Researcher: The target is an antibiotic biosynthesis monooxygenase from a Chloroflexota bacterium: MAAQIVRVWGGFGTNDGVDRYCLEHFSNSVLPHLRSIDGFVEVKVMTRQSLGETEVVVATTWDSIESVKAFAGDDYEKAVVEPIVGQLLSRFDDRVAHFRVAVAASRAAT

The starting binder is a nanobody: QVQLQESGGGLVQAGGSLRLSCAASGYTVSTANNGWYRQAPGKEREFVAAINLLGGTNYADSVKGRFTISRDNAKNTVYLQMNSLKPEDTAVYYCAAFRGIRRGTDYWGQGTQVTVSS

Structure prediction before any mutation:
């Protein structure tokens, strides 16, 4: 049984740029694309304030590296970045980190 | 080894202009995210302008319309054109390069002082 993979990409922008990335670009383009791929499990888009900048991190969870390749291609460490991102973020990853899930837990069901 | 060298800072009257240069070595400016940040006395360093991996430019609201970031790939240099300068633009300006956002992939210059007198 292959372990799940978490793919991590990030960037920085102004508050408005990151808000538009999350609420417009991600919701309207990235999320439907992710949902169309067998083996996509979940995504968290997380932000953190920095003085003068907002960090955004996108963590996608996949059933396998093969599922990641269905999304990102054979050179799967290359970031999948649409041209509009260049208008929204001040800087971002060209390559992405991949992690095998070693431990996963959630709160216990009542 | 990545090195960044700022130049072009100085004293200028309000309403004036300056062009800052950031000469880069150890990487090609067109293959990285490049930016300018500034730090005024007693304040935290703040974002000013960026030109990203896709060539898109972004600016802090306080400088939008007055400042322009650009790069010259032949000279491997990043520029900040600063027009309509105000006393609140007074700061040390830092050039930065980012290969990614992870720690250990960001590089900073030594800074150049810009002082805008009223």
């Amino acid at each position: 049984m292959a372990a799940q993979i978490v793919r991590v990409w990030g960037g920085f922008g102004t508050n408005d740029g990151v808000d538009r990335y999350c609420l417009e670009h991600f919701s309207n383009s990235v999320l439907p694309h992710l949902r169309s791929i067998d083996g996509f499990v979940e995504v968290k888009v997380m932000t953190r304030q920095s003085l003068g900048e907002t960090e955004v991190v996108v963590a996608t969870t996949w059933d396998s590296i093969e599922s990641v390749k269905a999304f990102a291609g054979d050179d799967y460490e290359k970031a999948v970045v649409e041209p509009i991102v260049g208008q929204l973020l001040s800087r971002f990853d060209d390559r992405v980190a991949h992690f095998r899930v070693a431990v996963a837990a959630s709160r216990a069901a009542t | 080894q990545v090195q960044l060298q700022e130049s072009g800072g100085g004293l200028v009257q309000a309403g004036g202009s300056l062009r800052l240069s950031c000469a880069a070595s150890g990487y090609t400016v067109s293959t990285a995210n490049n930016g300018w940040y500034r730090q005024a006395p007693g304040k935290e360093r703040e974002f000013v302008a960026a030109i990203n991996l896709l060539g898109g430019t972004n600016y802090a609201d306080s400088v939008k319309g007055r400042f322009t970031i650009s790069r010259d790939n032949a000279k491997n240099t990043v520029y900040l054109q600063m027009n309509s300068l105000k006393p609140e633009d007074t700061a040390v300006y830092y050039c930065a390069a980012f290969r990614g956002i992870r720690r250990g992939t960001d590089y900073w210059g030594q800074g150049t002082q810009v002082t805008v007198s009223s």

Where does it sit?

Modeller: It is centred on the target's strand residues S90, R91 and F92. Around them it reaches the target's helical P83 and G86, loop residues L89, D93 and D94, and strand residues G10 to F12 and E53. Numbering is sequential along each chain, without an antibody scheme. All the structures and binding effects here are computed predictions, not experimental findings.

Researcher: Binder L53, in CDR2, rests against target F92 and D94. True or false: relative to the starting design, L53Y is predicted to favor binding.

Modeller: True, and L53Y becomes the running best. Tyrosine keeps both contacts, adds target D93 and hydrogen bonds to its backbone. A ring with a polar tip probably suits this partly aromatic, partly polar patch. Meanwhile, binder I101 loses its contact with target F12 and its backbone hydrogen bond to target D93.

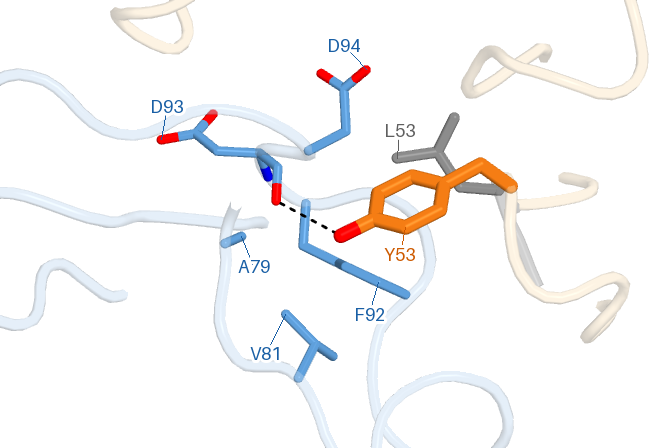
L53Y near target F92, D93 and D94, with the old side chain gray, the new one orange and target residues blue. Dashes in these pictures mark polar contacts in a single prediction; some don't hold up in repeat predictions, and the text doesn't count them.

Researcher: Binder F98, in CDR3, lies against target R91. Does F98L give better predicted affinity than the running best has?

Modeller: No, about equal, so F98 stays. Leucine still meets target R91, suggesting that an aromatic ring is not essential. Binder Y37 loses its hydrogen bond to that arginine, while binder I101 gains contact with target G10, G11 and V57.

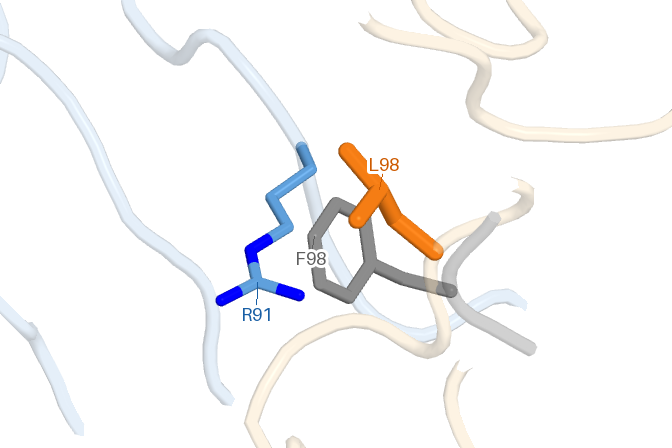
F98L beside target R91.

Researcher: Y53L/G56K changes two CDR2 residues. Binder Y53 contacts target F92 through D94, and binder G56 only grazes target G86. Determine whether predicted binding rises.

Modeller: No, it falls sharply. Leucine gives up target D93, including the hydrogen bond, while lysine settles against target G86. Undoing the earlier gain probably contributes, but the lysine's share is not isolated.

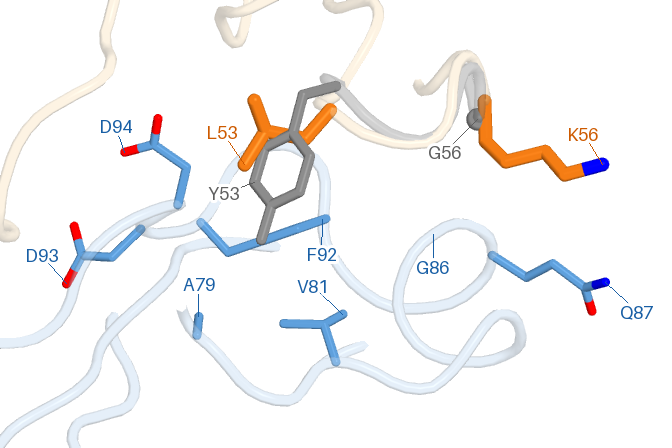
Y53L/G56K with target G86, Q87 and F92 through D94.

Researcher: Binder Y59, in CDR2, has only marginal contact with target T14. True or false: Y59W is expected to favor binding over the running best.

Modeller: False; predicted binding is essentially unaffected, and Y59 stays. Tryptophan also just brushes target T14, so the larger ring seems to find little to hold.

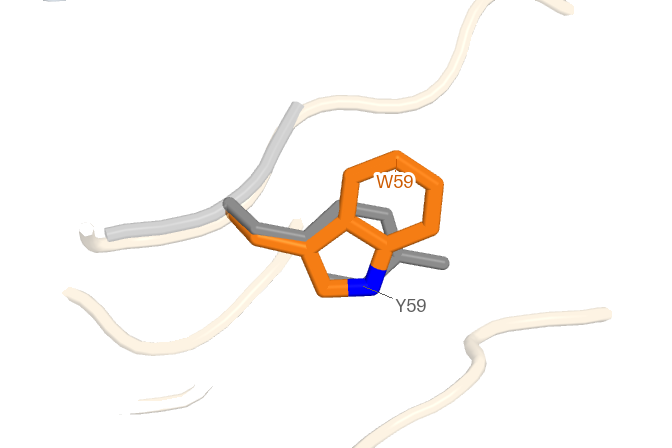
Y59W, with no target residue close enough to draw.

Researcher: Binder N52, in CDR2, hydrogen bonds to the backbone of target G86 and L89 and sits against target G86 and F92. Does N52M improve predicted affinity?

Modeller: No, it is far poorer than the running best's. The variant has no reliable bound arrangement from which to read contacts. Methionine lacks the amide, so losing those hydrogen bonds is a plausible cause.

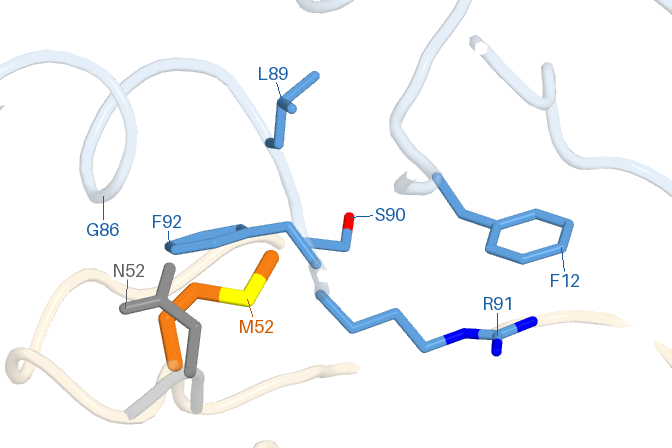
N52M laid onto the earlier design's pose, near target G86, L89 and F92.

Researcher: In L54F/F98Q, the CDR2 leucine being replaced touches target P83, G86 and F92, and the CDR3 phenylalanine touches target R91. Determine whether modelled binding rises.

Modeller: No, it falls far below the running best, and the binder's placement becomes uncertain. A ring at 54 might crowd the helix, or glutamine at 98 might cover the arginine poorly; this pair cannot separate the two.

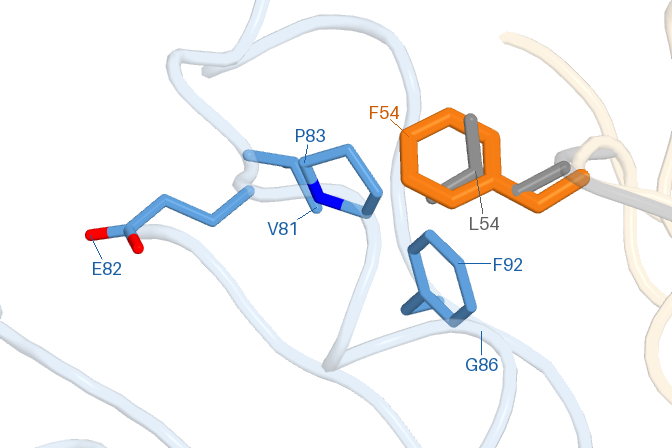
L54F near target P83, G86 and F92.

Researcher: Binder N33, in CDR1, touches target R91 and hydrogen bonds to the backbone of target F92. True or false: N33W is predicted to favor binding.

Modeller: False; it strongly disfavors predicted binding relative to the running best, and no dependable complex emerges. Tryptophan is probably too bulky to take over a small amide's hydrogen bond so close to the strand.

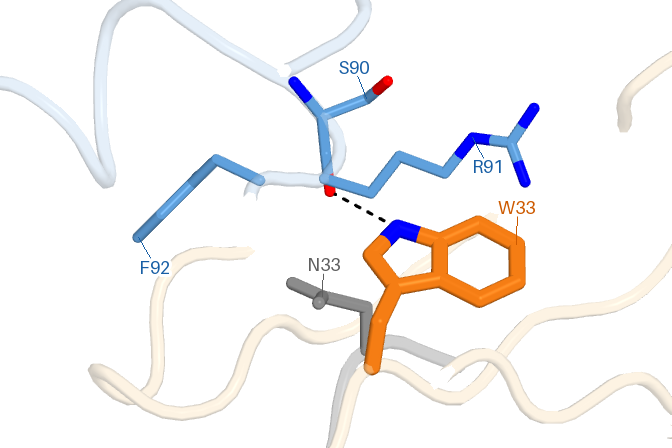
N33W beside target S90, R91 and F92.

Researcher: Binder T57, in CDR2, skims target G86. Does T57S give better computed affinity than the running best has?

Modeller: No, about equal, so it is not kept. Serine is just as peripheral, suggesting that threonine's methyl group matters little. Binder G100 gains a backbone hydrogen bond to target D94, without evident benefit.

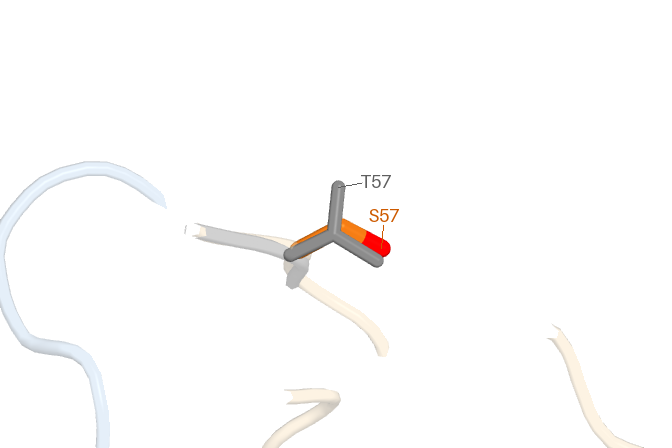
T57S, with no target residue near enough to show.

Researcher: N52Q lengthens the binder amide that bonds to the backbone of target G86 and L89. Determine whether predicted binding rises.

Modeller: No, it drops steeply from the running best, leaving no trustworthy pose. An amide alone is apparently insufficient: one extra methylene may carry it past its backbone partners.

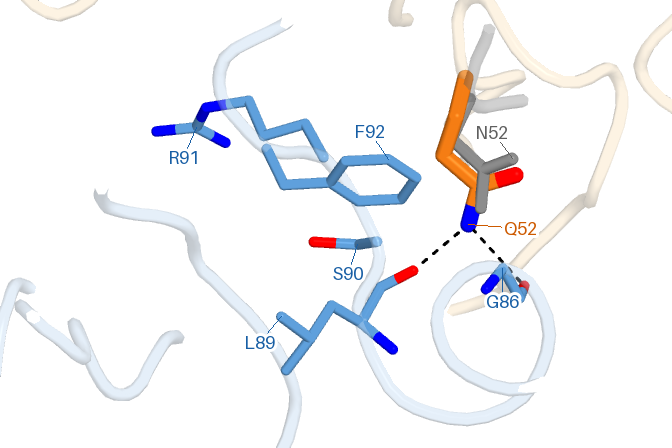
N52Q with target G86 and L89 through F92.

Researcher: N52R puts a charged side chain in place of that same asparagine, nestled against target G86 and F92. True or false: it is expected to favor binding.

Modeller: False; predicted binding is much weaker than the running best's, and the contacts are unresolved. Arginine can donate hydrogen bonds, but like methionine and glutamine it is longer than asparagine. All three results suggest a tight geometric requirement.

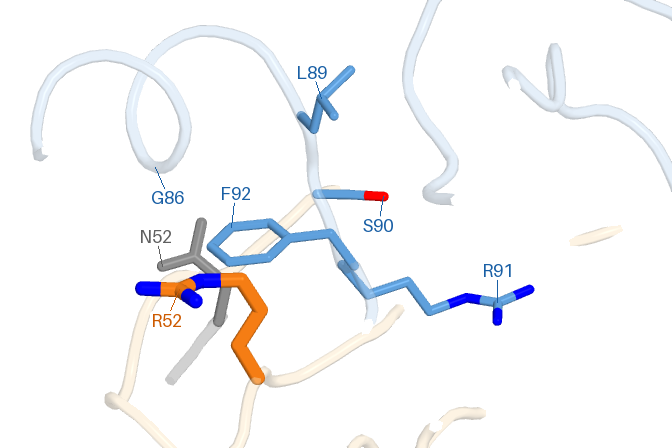
N52R near target G86, L89 and F92.

Researcher: In the running best, binder I101 in CDR3 leans on target R95 and A97. Does I101A give better predicted affinity?

Modeller: Yes, better, and the running best is now L53Y/I101A. Alanine lies against target G10, G11 and F12, and its backbone hydrogen bonds to target D93. Isoleucine makes these contacts in the starting design, so the smaller residue may let the loop sit there more easily alongside binder Y53.

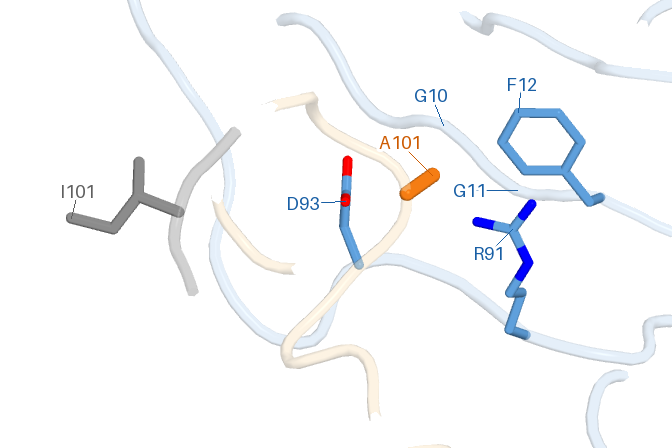
I101A, with the old binder laid onto the new pose, near target G10, G11, F12 and D93.

Researcher: Y53R/R102W replaces the tyrosine on target F92 through D94 and a CDR3 arginine that lightly brushes target D93, R95 and A97. Determine whether computed binding rises.

Modeller: No, it falls far below the running best. Binder R53 keeps the tyrosine's neighbours and bonds to the backbone of target F92 and D93. Binder W102 reaches target V8 and V57, and its backbone bonds to target D93. However, binder A101 leaves target G10 through F12, which may outweigh those additions. Neither substitution can be blamed alone.

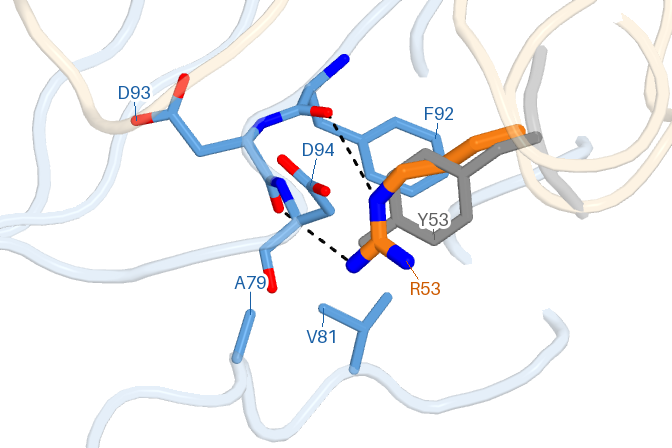
Y53R beside target F92, D93 and D94.

Researcher: Binder A50, in CDR2, sits against target S90. True or false: relative to the running best, A50T is predicted to favor binding.

Modeller: False; it is predicted to disfavor binding. Threonine still touches target S90, but the binder's framework F47 no longer does. The branched side chain probably takes up room that alanine leaves for its neighbour.

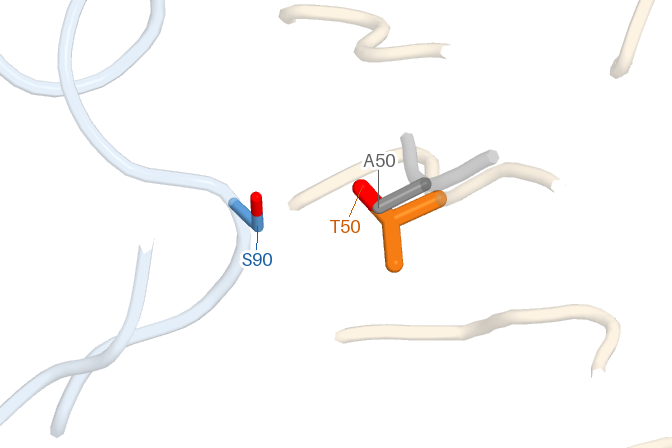
A50T next to target S90.

Researcher: Binder T105, in CDR3, makes no lasting contact with the target. Does T105N improve on the running best's modelled affinity?

Modeller: No, it is about equal, and T105 stays. Asparagine finds no consistent partner either, as might be expected away from the interface. Binder A101 loses contact with target G10 at no apparent cost.

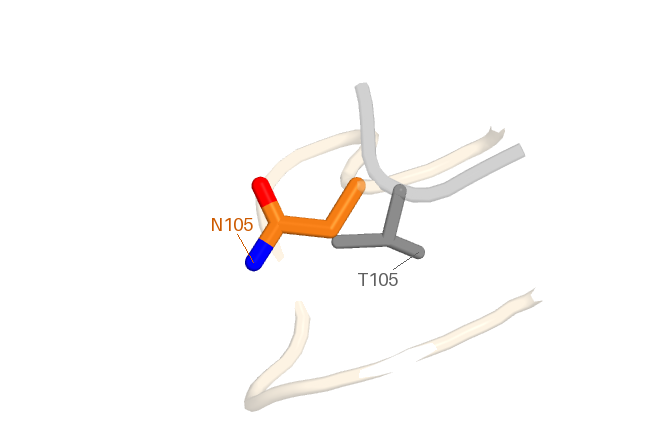
T105N, with no target residue within drawing distance.

Researcher: F98Q, now on its own, removes the binder ring resting on target R91. Determine whether predicted binding rises.

Modeller: No, it falls greatly against the running best, and the binder cannot be placed reliably. Since leucine is tolerated, this position probably needs nonpolar bulk against the arginine. F98Q could thus account for the L54F/F98Q result, although the effect of L54F remains unknown.

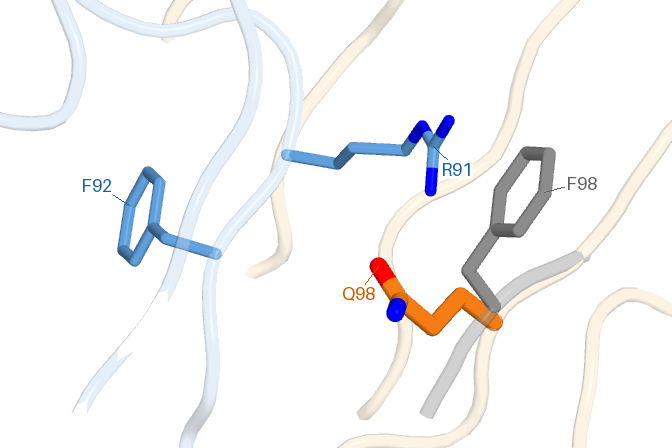
F98Q laid onto the earlier design's pose, beside target R91 and F92.

Researcher: R99F/A101T changes two CDR3 residues. Binder R99 forms a salt bridge with target D94, while binder A101 touches target G10 through F12 and bonds through its backbone to target D93. True or false: the pair is expected to favor binding.

Modeller: True, and the running best becomes L53Y/R99F/I101T, counted from the start. Binder F99 has no stable target contact, so the salt bridge is gone. Binder T101 keeps alanine's interactions, adds packing with target F92 and D93, and makes another hydrogen bond to that aspartate. A compact residue with a hydroxyl plausibly fits well here, but neither substitution is isolated, so the credit belongs to the pair.

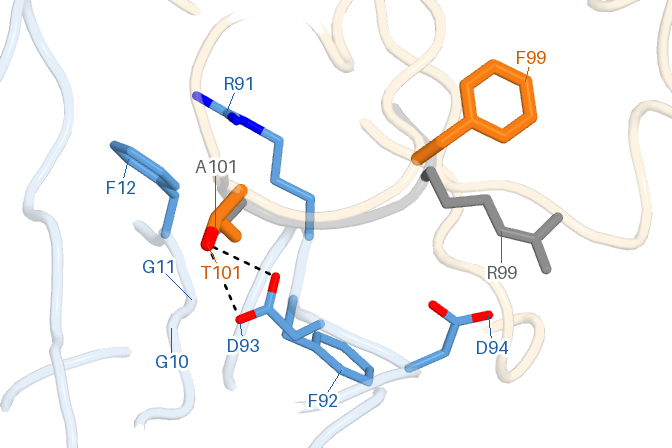
R99F/A101T with target G10 through F12 and R91 through D94.

Researcher: Y53R/Y59F replaces two binder tyrosines, the first lying on target F92 through D94 and the second hardly reaching target T14. Does it give better predicted affinity than the running best has?

Modeller: No, poorer. Arginine keeps target F92, D94 and the bond to the D93 backbone, and adds a salt bridge with D94, but loses the packing against D93. Binder F59 remains marginal. Charge pairing may not compensate for the ring's broad surface, though Y59F could also contribute.

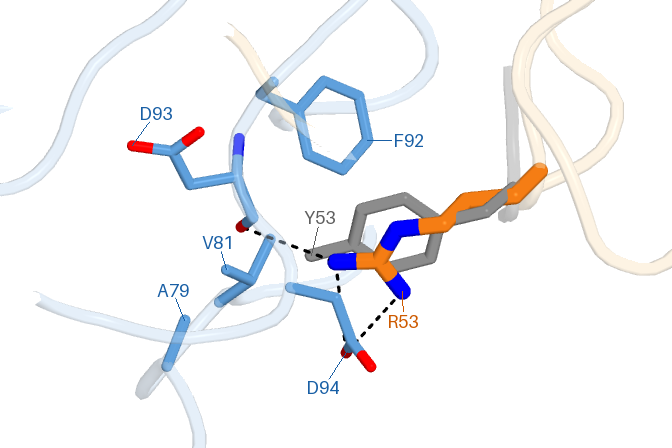
Y53R with target A79, V81 and F92 through D94.

Researcher: Y53P replaces that same tyrosine, which covers target F92 through D94 and bonds to the D93 backbone. Determine whether modelled binding rises.

Modeller: No, it falls a long way below the running best. Proline makes no persistent target contact. It probably lacks the reach, and its constrained backbone may also distort CDR2.

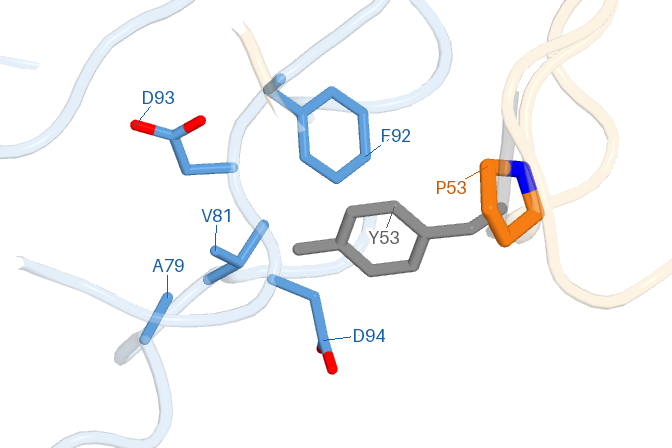
Y53P near target F92, D93 and D94.

Researcher: Binder G100, in CDR3, just grazes target D93. True or false: relative to the running best, G100Y is predicted to favor binding.

Modeller: False; predicted binding weakens. Tyrosine meets target R95, and binder R102 gains contact with target V8 and a salt bridge to target D93. But binder T101 loses its packing with target G10, G11 and D93. The added bulk seems to shift the loop away from more useful contacts.

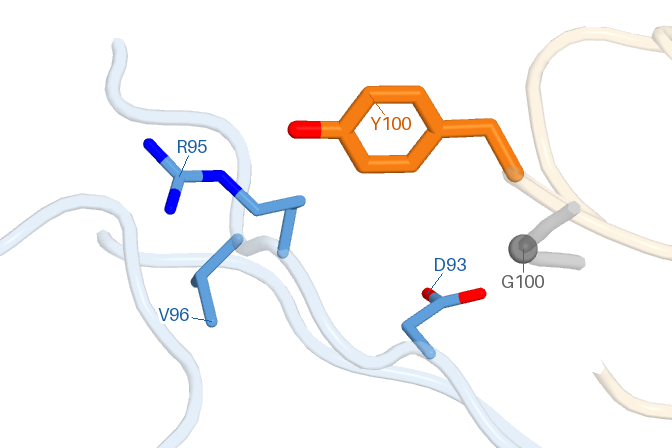
G100Y beside target D93, R95 and V96.

Researcher: Which design is best overall?

Modeller: L53Y/R99F/I101T, which has a confidently modelled interface and is predicted to bind far better than the start: QVQLQESGGGLVQAGGSLRLSCAASGYTVSTANNGWYRQAPGKEREFVAAINYLGGTNYADSVKGRFTISRDNAKNTVYLQMNSLKPEDTAVYYCAAFFGTRRGTDYWGQGTQVTVSS

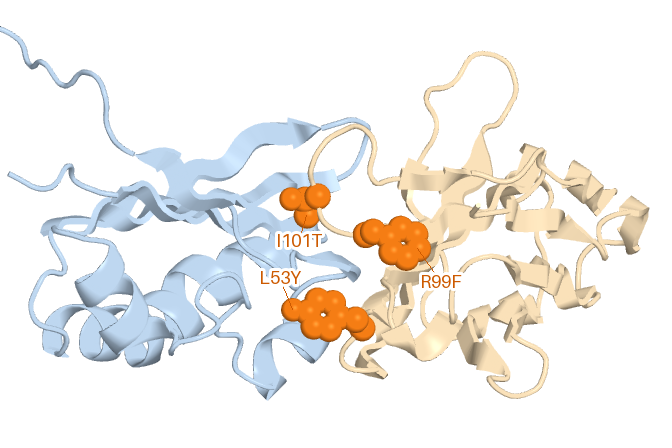
The whole final complex, with the target pale blue, the binder pale orange and side chains that differ from the start as orange spheres.

Researcher: What does this target want from a binder?

Modeller: The predictions favor short amides that meet its backbone: binder N33 at target F92, and binder N52 at target G86 and L89. They favor tyrosine at binder 53 across target F92 through D94, phenylalanine or leucine at binder 98 against target R91, and alanine at binder 50 beside target S90. In CDR3 they favor glycine at 100 and a compact residue at 101 against target G10 through F12, with threonine doing best when accompanied by binder F99.

Binder Y37, F47, L54 and N58 also carry the interface, though no variant isolates their preferences. The conservative substitutions at binder 57, 59 and 105 make little difference. The predictions argue against longer side chains at binder 33 and 52, glutamine at 98, proline at 53, and extra bulk at 50 or 100. New contacts, even salt bridges, appear to be a poor trade when they displace existing close packing.